# Designing a nanobody against a DUF3055 protein

The target is a DUF3055 domain-containing protein from Nosocomiicoccus.

Target sequence: MLKHYLYDDNETPNARYVGFAGDFGRYDLAIIQTSKFFGKSLVLNMQNNTFSIVGTDDLNEPGYIAHALQFSDDQADEVIEFLKDIISPGWFMDY

Starting nanobody, numbered sequentially rather than by an antibody scheme: QVQLQESGGGLVQPGGSLRLSCSASGSTSNILLMGWYRQALGKQRELVANIAPPGMAYYIDSVKGRFTISRDNAKNMVYLQMNSLKPEDTAVYFCNAIKLLLDDDVSLDNYWGQGTQVTVSS

This is the structural model for those sequences.
């Protein structure tokens, strides 16, 4: 019996590279969205190469962003404020 | 499966310059970030500079204004121009790439070169 691909499609992920400054430092993030996960984004801290897959529930979880992306609590608050505008449960790359 | 090859290291006097090169080959699609790390004897490996595909770069404070990272996306090359070199810049310099994998799960893999020695000595 031949094995058959369950999928084999061409997907180019949507990658956004964002730099901004706040009161507690400079932030350099890569934010990646793909049809392979729904309502979440992969967030890469470019300054230390840490990353996490982040949804709206994670943004409201105390301490999660600070721990996952290696920010101080004050830095994480600024990053969370930014991410709340761009992470949405209904976002799709290509439908 | 990304292969990284560094070149351009060497011995240089304080105040001198070196240009490091890194070529990426193999499965180079979806590389999100390339950069340079360094490891001095007895110390942990540290970031020096990163660059994203559009050209956005980040530098640690100790090298700002002296080092410039650049990339040639068509050739999958990344360069580190190091000017005004100081003895504290002496280290093994490693090229790094972060690749997005889109298999059953989404993940990021880190790839490293073997390193090139930079020695700044009077």
């Amino acid at each position: 019996m031949l094995k058959h691909y369950l999928y084999d499609d061409n997907e180019t992920p949507n990658a956004r590279y964002v730099g901004f400054a706040g009161d507690f430092g400079r932030y350099d993030l890569a934010i990646i969205q793909t049809s392979k996960f729904f309502g979440k984004s992969l967030v890469l801290n470019m300054q230390n190469n840490t990353f996490s897959i982040v949804g709206t529930d994670d943004l409201n979880e105390p301490g999660y962003i600070a721990h996952a992306l290696q920010f101080s609590d004050d830095q994480a608050d600024e990053v969370i404020e930014f991410l709340k505008d761009i992470i949405s449960p209904g976002w799709f790359m290509d439908y | 499966q990304v292969q990284l090859q560094e070149s351009g290291g060497g011995l240089v006097q304080p105040g001198g310059s070196l240009r490091l090169s890194c070529s990426a080959s193999g499965s180079t699609s979806n590389i999100l970030l390339m950069g340079w790390y360094r490891q001095a004897l007895g110390k942990q490996r540290e970031l020096v500079a990163n660059i994203a595909p559009p050209g956005m770069a980040y530098y640690i404070d100790s090298v700002k204004g002296r080092f410039t990272i650049s990339r040639d996306n068509a050739k999958n090359m990344v360069y580190l121009q190091m000017n005004s070199l100081k003895p504290e810049d002496t280290a093994v310099y490693f090229c790094n790439a972060i690749k997005l994998l889109l298999d059953d799960d989404v993940s990021l893999d880190n790839y490293w070169g073997q390193g090139t020695q930079v020695t700044v000595s009077s």

Every structure and outcome here is a computed prediction, and none comes from measurement.

## 1. D104K

What happens when D104K reverses a charge in the binder's CDR3 loop?

Result: The variant ranks about level with the starting design, which remains the baseline, the best design so far. Binder D104 makes a backbone hydrogen bond to target Y7, whereas lysine finds no lasting partner. Neither that bond nor the negative charge seems essential.

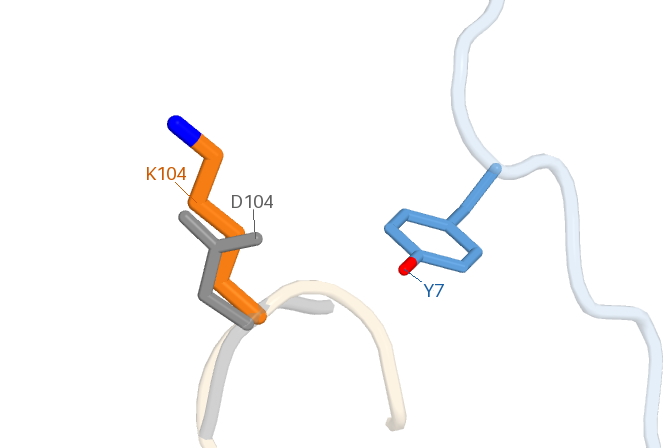
D104K beside target Y7, with the old side chain gray, the new one orange and the target residue blue. Here and below, any dashes link polar atoms that lie close in one sampled model; some don't hold up in repeat predictions, and the text doesn't count them.

## 2. Y58I

How does Y58I fare, trading an aromatic ring in CDR2 for a branched aliphatic side chain?

Result: It is predicted to boost binding and becomes the baseline. Tyrosine rests against target Q47 alone, while isoleucine also reaches target D28 and M46. Binder L33 gains contact with target L44 as well. The compact, nonpolar side chain probably fits better beside the target's methionine.

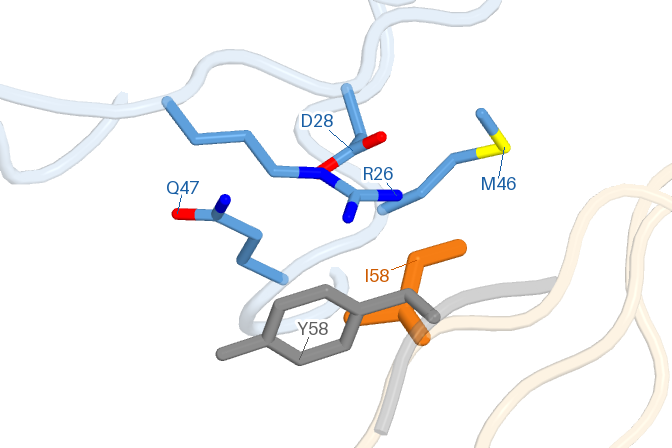
Y58I among target R26, D28, M46 and Q47.

## 3. N110Q

Does lengthening a CDR3 amide by one carbon, N110Q, make a difference?

Result: The ranking hardly moves, and the baseline stays. Asparagine only grazes target N49, and the longer glutamine reaches it with a hydrogen bond. Such a bond may bring little net benefit, since both partners could otherwise bond to water.

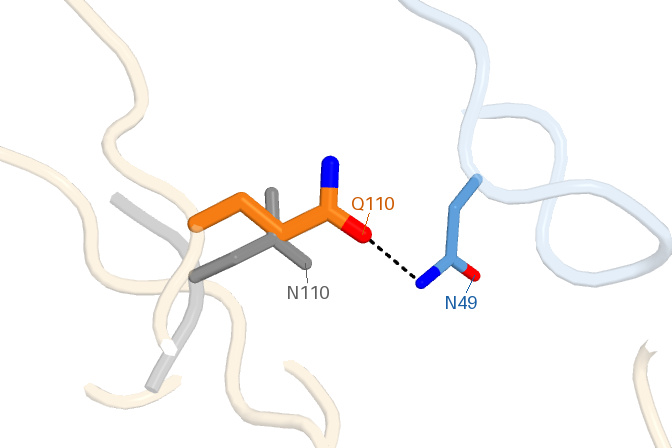
N110Q next to target N49.

## 4. V106I/L108V/N110Q

What if N110Q comes with two aliphatic substitutions in CDR3, as V106I/L108V/N110Q?

Result: This variant scores above the baseline, and all three substitutions carry forward. Binder V106 lies against target K36 and F37; isoleucine instead sits among target I32, F37, L42 and I53. Binder V108 keeps leucine's contacts with target L42 and F51, and Q110 only brushes target N49.

Elsewhere, binder Y37 settles against target N49, L102 trades its packing with target T34 and K36 for F37, and N30 leaves target P13. Fuller coverage of the hydrophobic patch by I106 is a plausible cause, though that substitution is not tested alone.

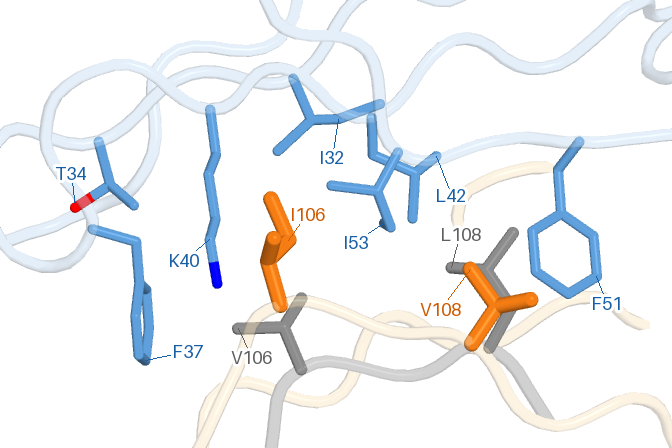
V106I/L108V with target residues including I32, F37, L42, F51 and I53.

## 5. L32Y/D104T

Where does L32Y/D104T rank, with a ring added in CDR1 and a charge removed from CDR3?

Result: Far lower than the baseline, so neither substitution is kept. The variant cannot be placed reliably on the target. In the baseline, binder L32 makes a backbone hydrogen bond to target Y17 and leans on target I32, while D104 merely skims target F37. Because position 104 tolerates lysine in variant 1, the bulky tyrosine is the likelier cause.

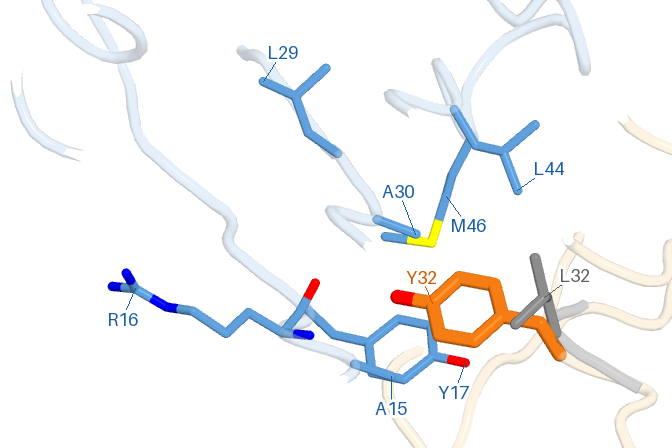
L32Y laid onto the baseline's pose, near target residues including Y17, A30, L44 and M46.

## 6. I58Y/I98L

What follows from I58Y/I98L, which restores the CDR2 tyrosine and moves a side-chain branch in CDR3?

Result: The pair is predicted to diminish binding, and the baseline holds. Binder Y58 touches target Q47 in place of D28 and M46. L98 meets target L44 and N49 just as isoleucine does, although binder Y37 loses its packing against N49. Variant 2 suggests that the tyrosine accounts for at least part of the drop.

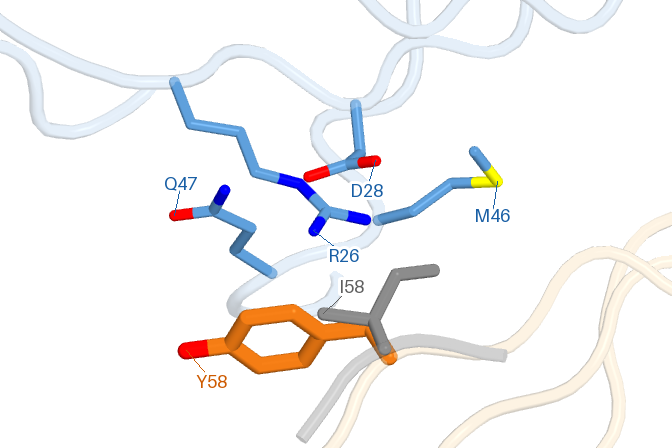
I58Y with target R26, D28, M46 and Q47.

## 7. N30L

Does it matter if N30L makes a polar CDR1 position hydrophobic?

Result: The variant scores about the same as the baseline and is not adopted. Binder N30 has no stable contact here, while leucine reaches target P13. That extra touch may bury too little surface to count.

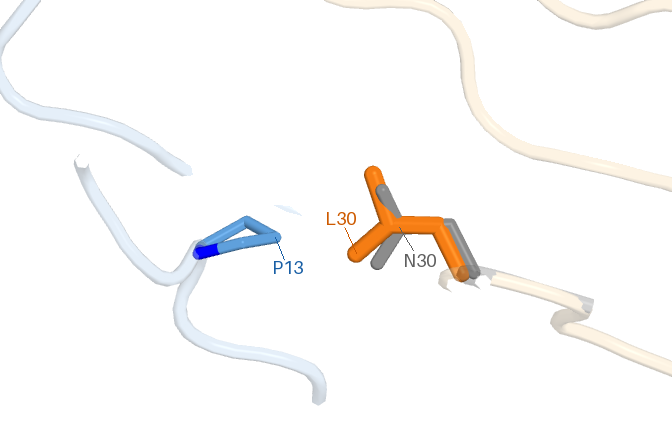
N30L beside target P13.

## 8. I58Y/D105E/I106P

How does I58Y/D105E/I106P compare, combining the CDR2 tyrosine with a longer acid and a proline in CDR3?

Result: It ranks lower, leaving the baseline in place. Binder Y58 again gives up target D28 and M46, and E105 lacks the salt bridge from D105 to target K40. Proline lies against target K36 and F37, away from I32, L42 and I53.

Binder L100 and L102 also lose target I32 and F37, respectively, while N30 gains target P13 and L102 gains target T34. Thinner hydrophobic packing could explain the drop, but the three effects cannot be separated.

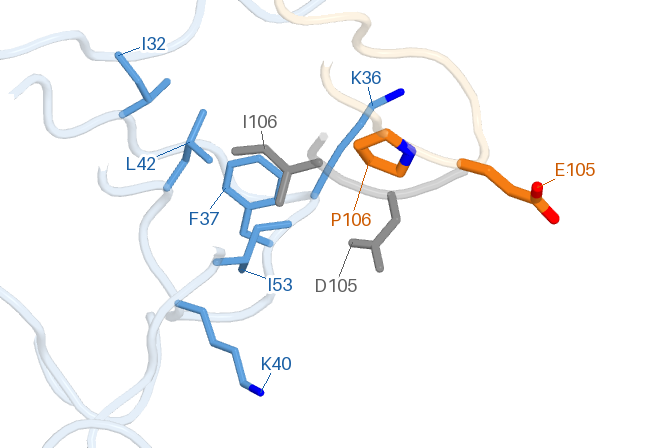
D105E/I106P near target I32, K36, F37, K40, L42 and I53.

## 9. D105E

What does the CDR3 substitution D105E do by itself?

Result: Predicted binding is essentially unchanged, and the baseline keeps D105. Glutamate retains the charge but loses the salt bridge to target K40, making only glancing contact with target F37. The bridge therefore looks dispensable, which points to the other substitutions in variant 8.

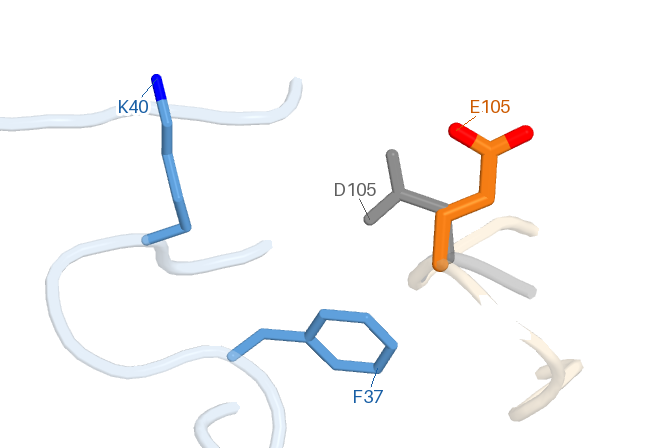
D105E with target F37 and K40.

## 10. T28I/I98V

What comes of T28I/I98V, which removes a hydroxyl in CDR1 and shortens a side chain in CDR3?

Result: The pair ranks higher and joins the baseline. Binder position 28 has no lasting target contact before or after. V98 only grazes target L44 and N49, against which isoleucine sits closely, and binder Q110 gains a hydrogen bond to N49. Valine may leave room for that bond, but the same bond makes little difference in variant 3, so the contacts do not fully explain the gain.

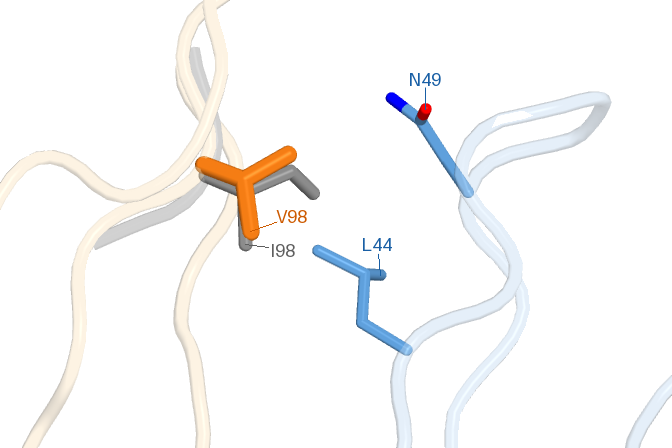
I98V beside target L44 and N49.

## 11. M56G/I58Y/D105E

Suppose a CDR2 side chain is removed alongside two familiar substitutions: how does M56G/I58Y/D105E score?

Result: Far below the baseline, which stands. Glycine loses methionine's contact with target Y17, Y58 keeps target D28 and Q47 but loses M46, and E105 drops the bridge to target K40. Binder L100 and I106 both leave target I32, and L102 shifts from target F37 to K36.

New contacts, from binder N30 to target P13 and the A57 backbone to target R26, do not compensate. Glycine may both uncover target Y17 and loosen CDR2, adding to the likely cost of tyrosine.

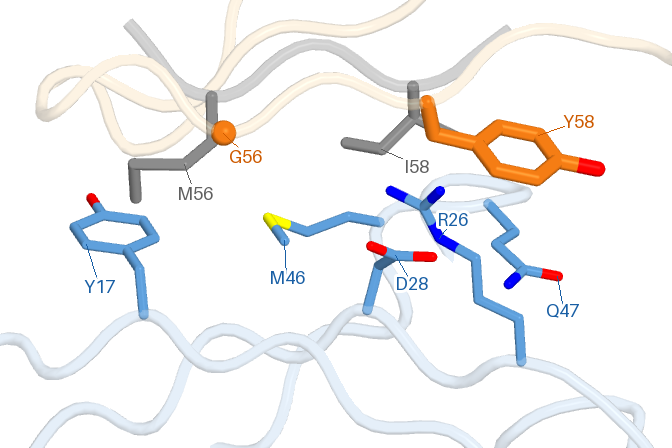
M56G/I58Y among target Y17, R26, D28, M46 and Q47.

## 12. L32A/N96D/L102Y

What is the effect of L32A/N96D/L102Y, which trims a CDR1 side chain and gives CDR3 an acid and a ring?

Result: It is predicted to diminish binding greatly and is set aside. No dependable bound arrangement emerges, so only the baseline's contacts offer clues. There, binder L32 nestles against target I32 and L44, N96 hydrogen-bonds to target N49, and L102 touches target P13 and F37 while its backbone bonds to K36. Any of the substitutions could be responsible, though variant 5 also alters L32 and ends the same way.

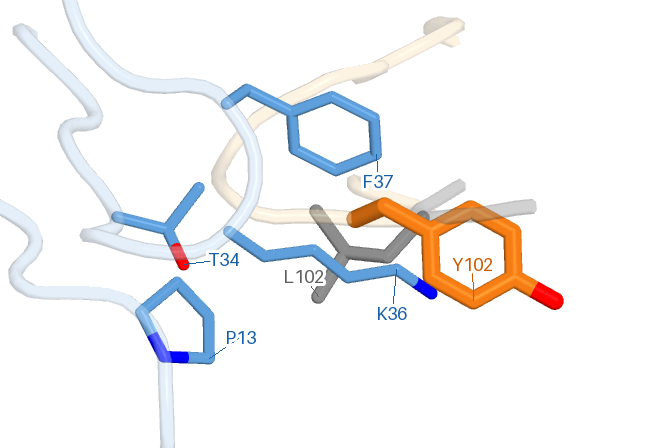
L102Y laid onto the baseline's pose, with target P13, T34, K36 and F37.

## 13. M56L/I106V/V108M

How do three hydrophobic exchanges across CDR2 and CDR3, M56L/I106V/V108M, affect the ranking?

Result: The variant ranks lower, and none is retained. Binder L56 scarcely reaches target Y17. V106 keeps target F37 but trades I32, L42 and I53 for T34 and K36. M108 adds target I32 and L44, and binder V98 and Q110 press against target N49.

Meanwhile, binder L100, L102 and D105 lose target I32, F37 and K40, respectively. Side-chain shape appears to matter even when hydrophobic character is preserved.

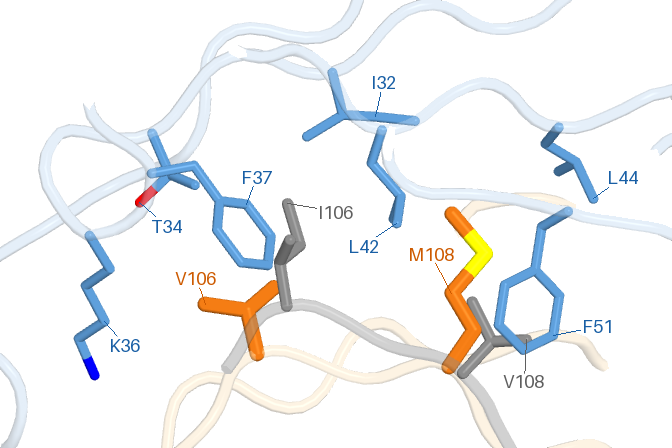
I106V/V108M with target I32, T34, K36, F37, L42, L44 and F51.

## 14. P53A/D103R

What happens when P53A/D103R replaces a CDR2 proline and reverses a CDR3 charge?

Result: The pair scores far below the baseline and is dropped. Alanine loses proline's contact with target Y17, and neighboring binder P54 loses it too. Position 103 is peripheral: aspartate skims target K36 and F37, arginine only F37. Proline may shape CDR2 against the target's ring, although repulsion between arginine and target K36 could also contribute.

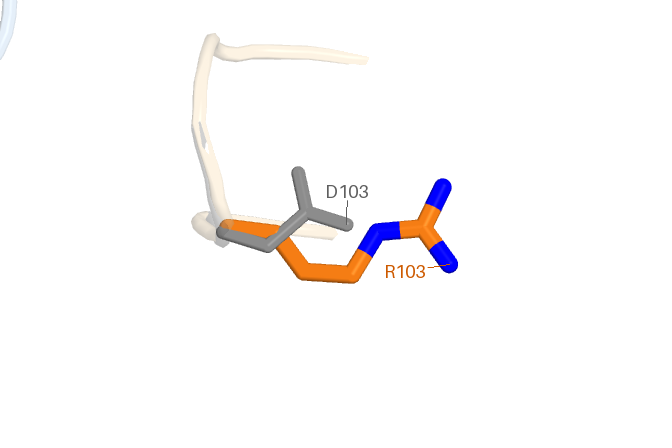
D103R, with no target residue near enough to be drawn.

## 15. L33M/I58S/D103S

Where does L33M/I58S/D103S land, with methionine in CDR1 and serines in CDR2 and CDR3?

Result: It ranks far lower, so the baseline is unchanged. Binder M33 preserves leucine's contacts with target L44 and M46. S58 loses target D28 and only brushes M46 and Q47, while S103 has no stable partner. Binder L47 also leaves target Q47, I106 leaves target I32, and Q110 loses its bond to target N49. A serine too small and polar for position 58 is the leading suspect, though it is not isolated.

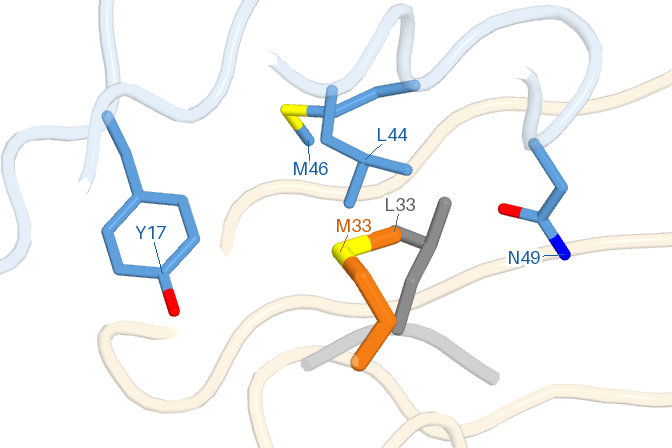
L33M near target Y17, L44, M46 and N49.

## 16. D105Y

What if D105Y alone turns a CDR3 acid into an aromatic residue?

Result: The substitution is predicted to diminish binding sharply and is not kept. Tyrosine loses the salt bridge to target K40 and finds no steady replacement. Since D105E loses that bridge without penalty, a likelier cause is that the ring, or the missing charge, rearranges CDR3. Consistent with this, binder L100 leaves target I32, and L102 moves from target P13 and F37 to E11.

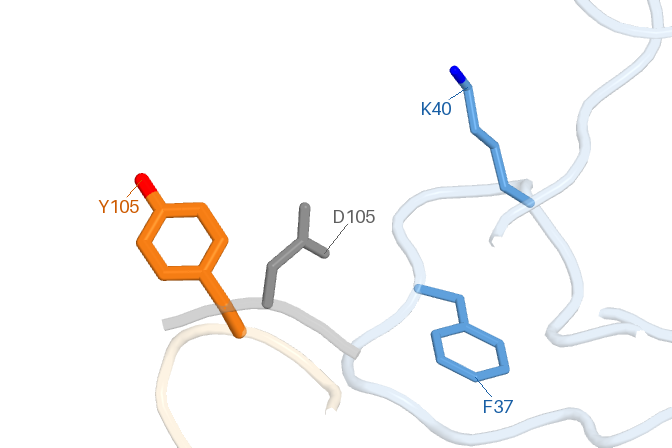
D105Y beside target F37 and K40.

## What this target wants from a binder

The best design is variant 10, carrying T28I/Y58I/I98V/V106I/L108V/N110Q. It ranks far higher than the start, and its interface is predicted with moderate confidence.

Final sequence: QVQLQESGGGLVQPGGSLRLSCSASGSISNILLMGWYRQALGKQRELVANIAPPGMAIYIDSVKGRFTISRDNAKNMVYLQMNSLKPEDTAVYFCNAVKLLLDDDISVDQYWGQGTQVTVSS

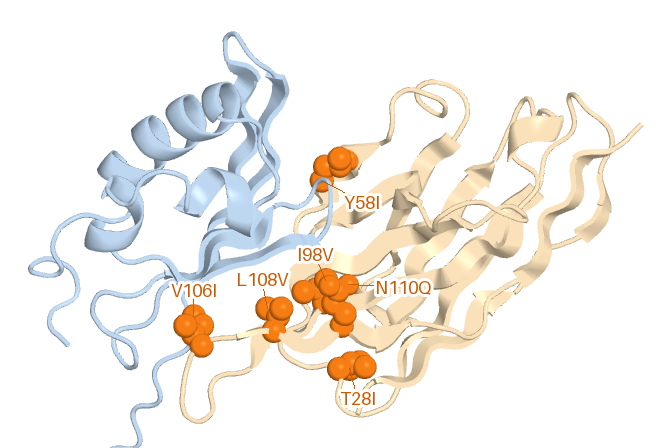
The final complex, with the target pale blue, the binder pale orange and side chains that differ from the start as orange spheres.

The predictions favor closely fitting aliphatic side chains over the target's hydrophobic strands and nearby loops. The clearest case is isoleucine at binder position 58, against target D28, M46 and Q47. Combined substitutions also support I106 among target I32, F37, L42 and I53, L32 against target I32 and L44, and P53 and M56 against target Y17. Binder L33, L100, L102 and V108 extend this nonpolar surface.

Target N49 is the polar center, hydrogen-bonded in the model to binder Y37, N50, N96 and Q110, with a small V98 alongside. An added contact is not automatically a gain, as N110Q and N30L show.

The predictions favor an acid over tyrosine at binder position 105 and disfavor tyrosine at 58. Less certainly, because these substitutions come in groups, they argue against serine at 58, valine or proline at 106, a much larger or smaller residue at 32, and replacing P53 or M56.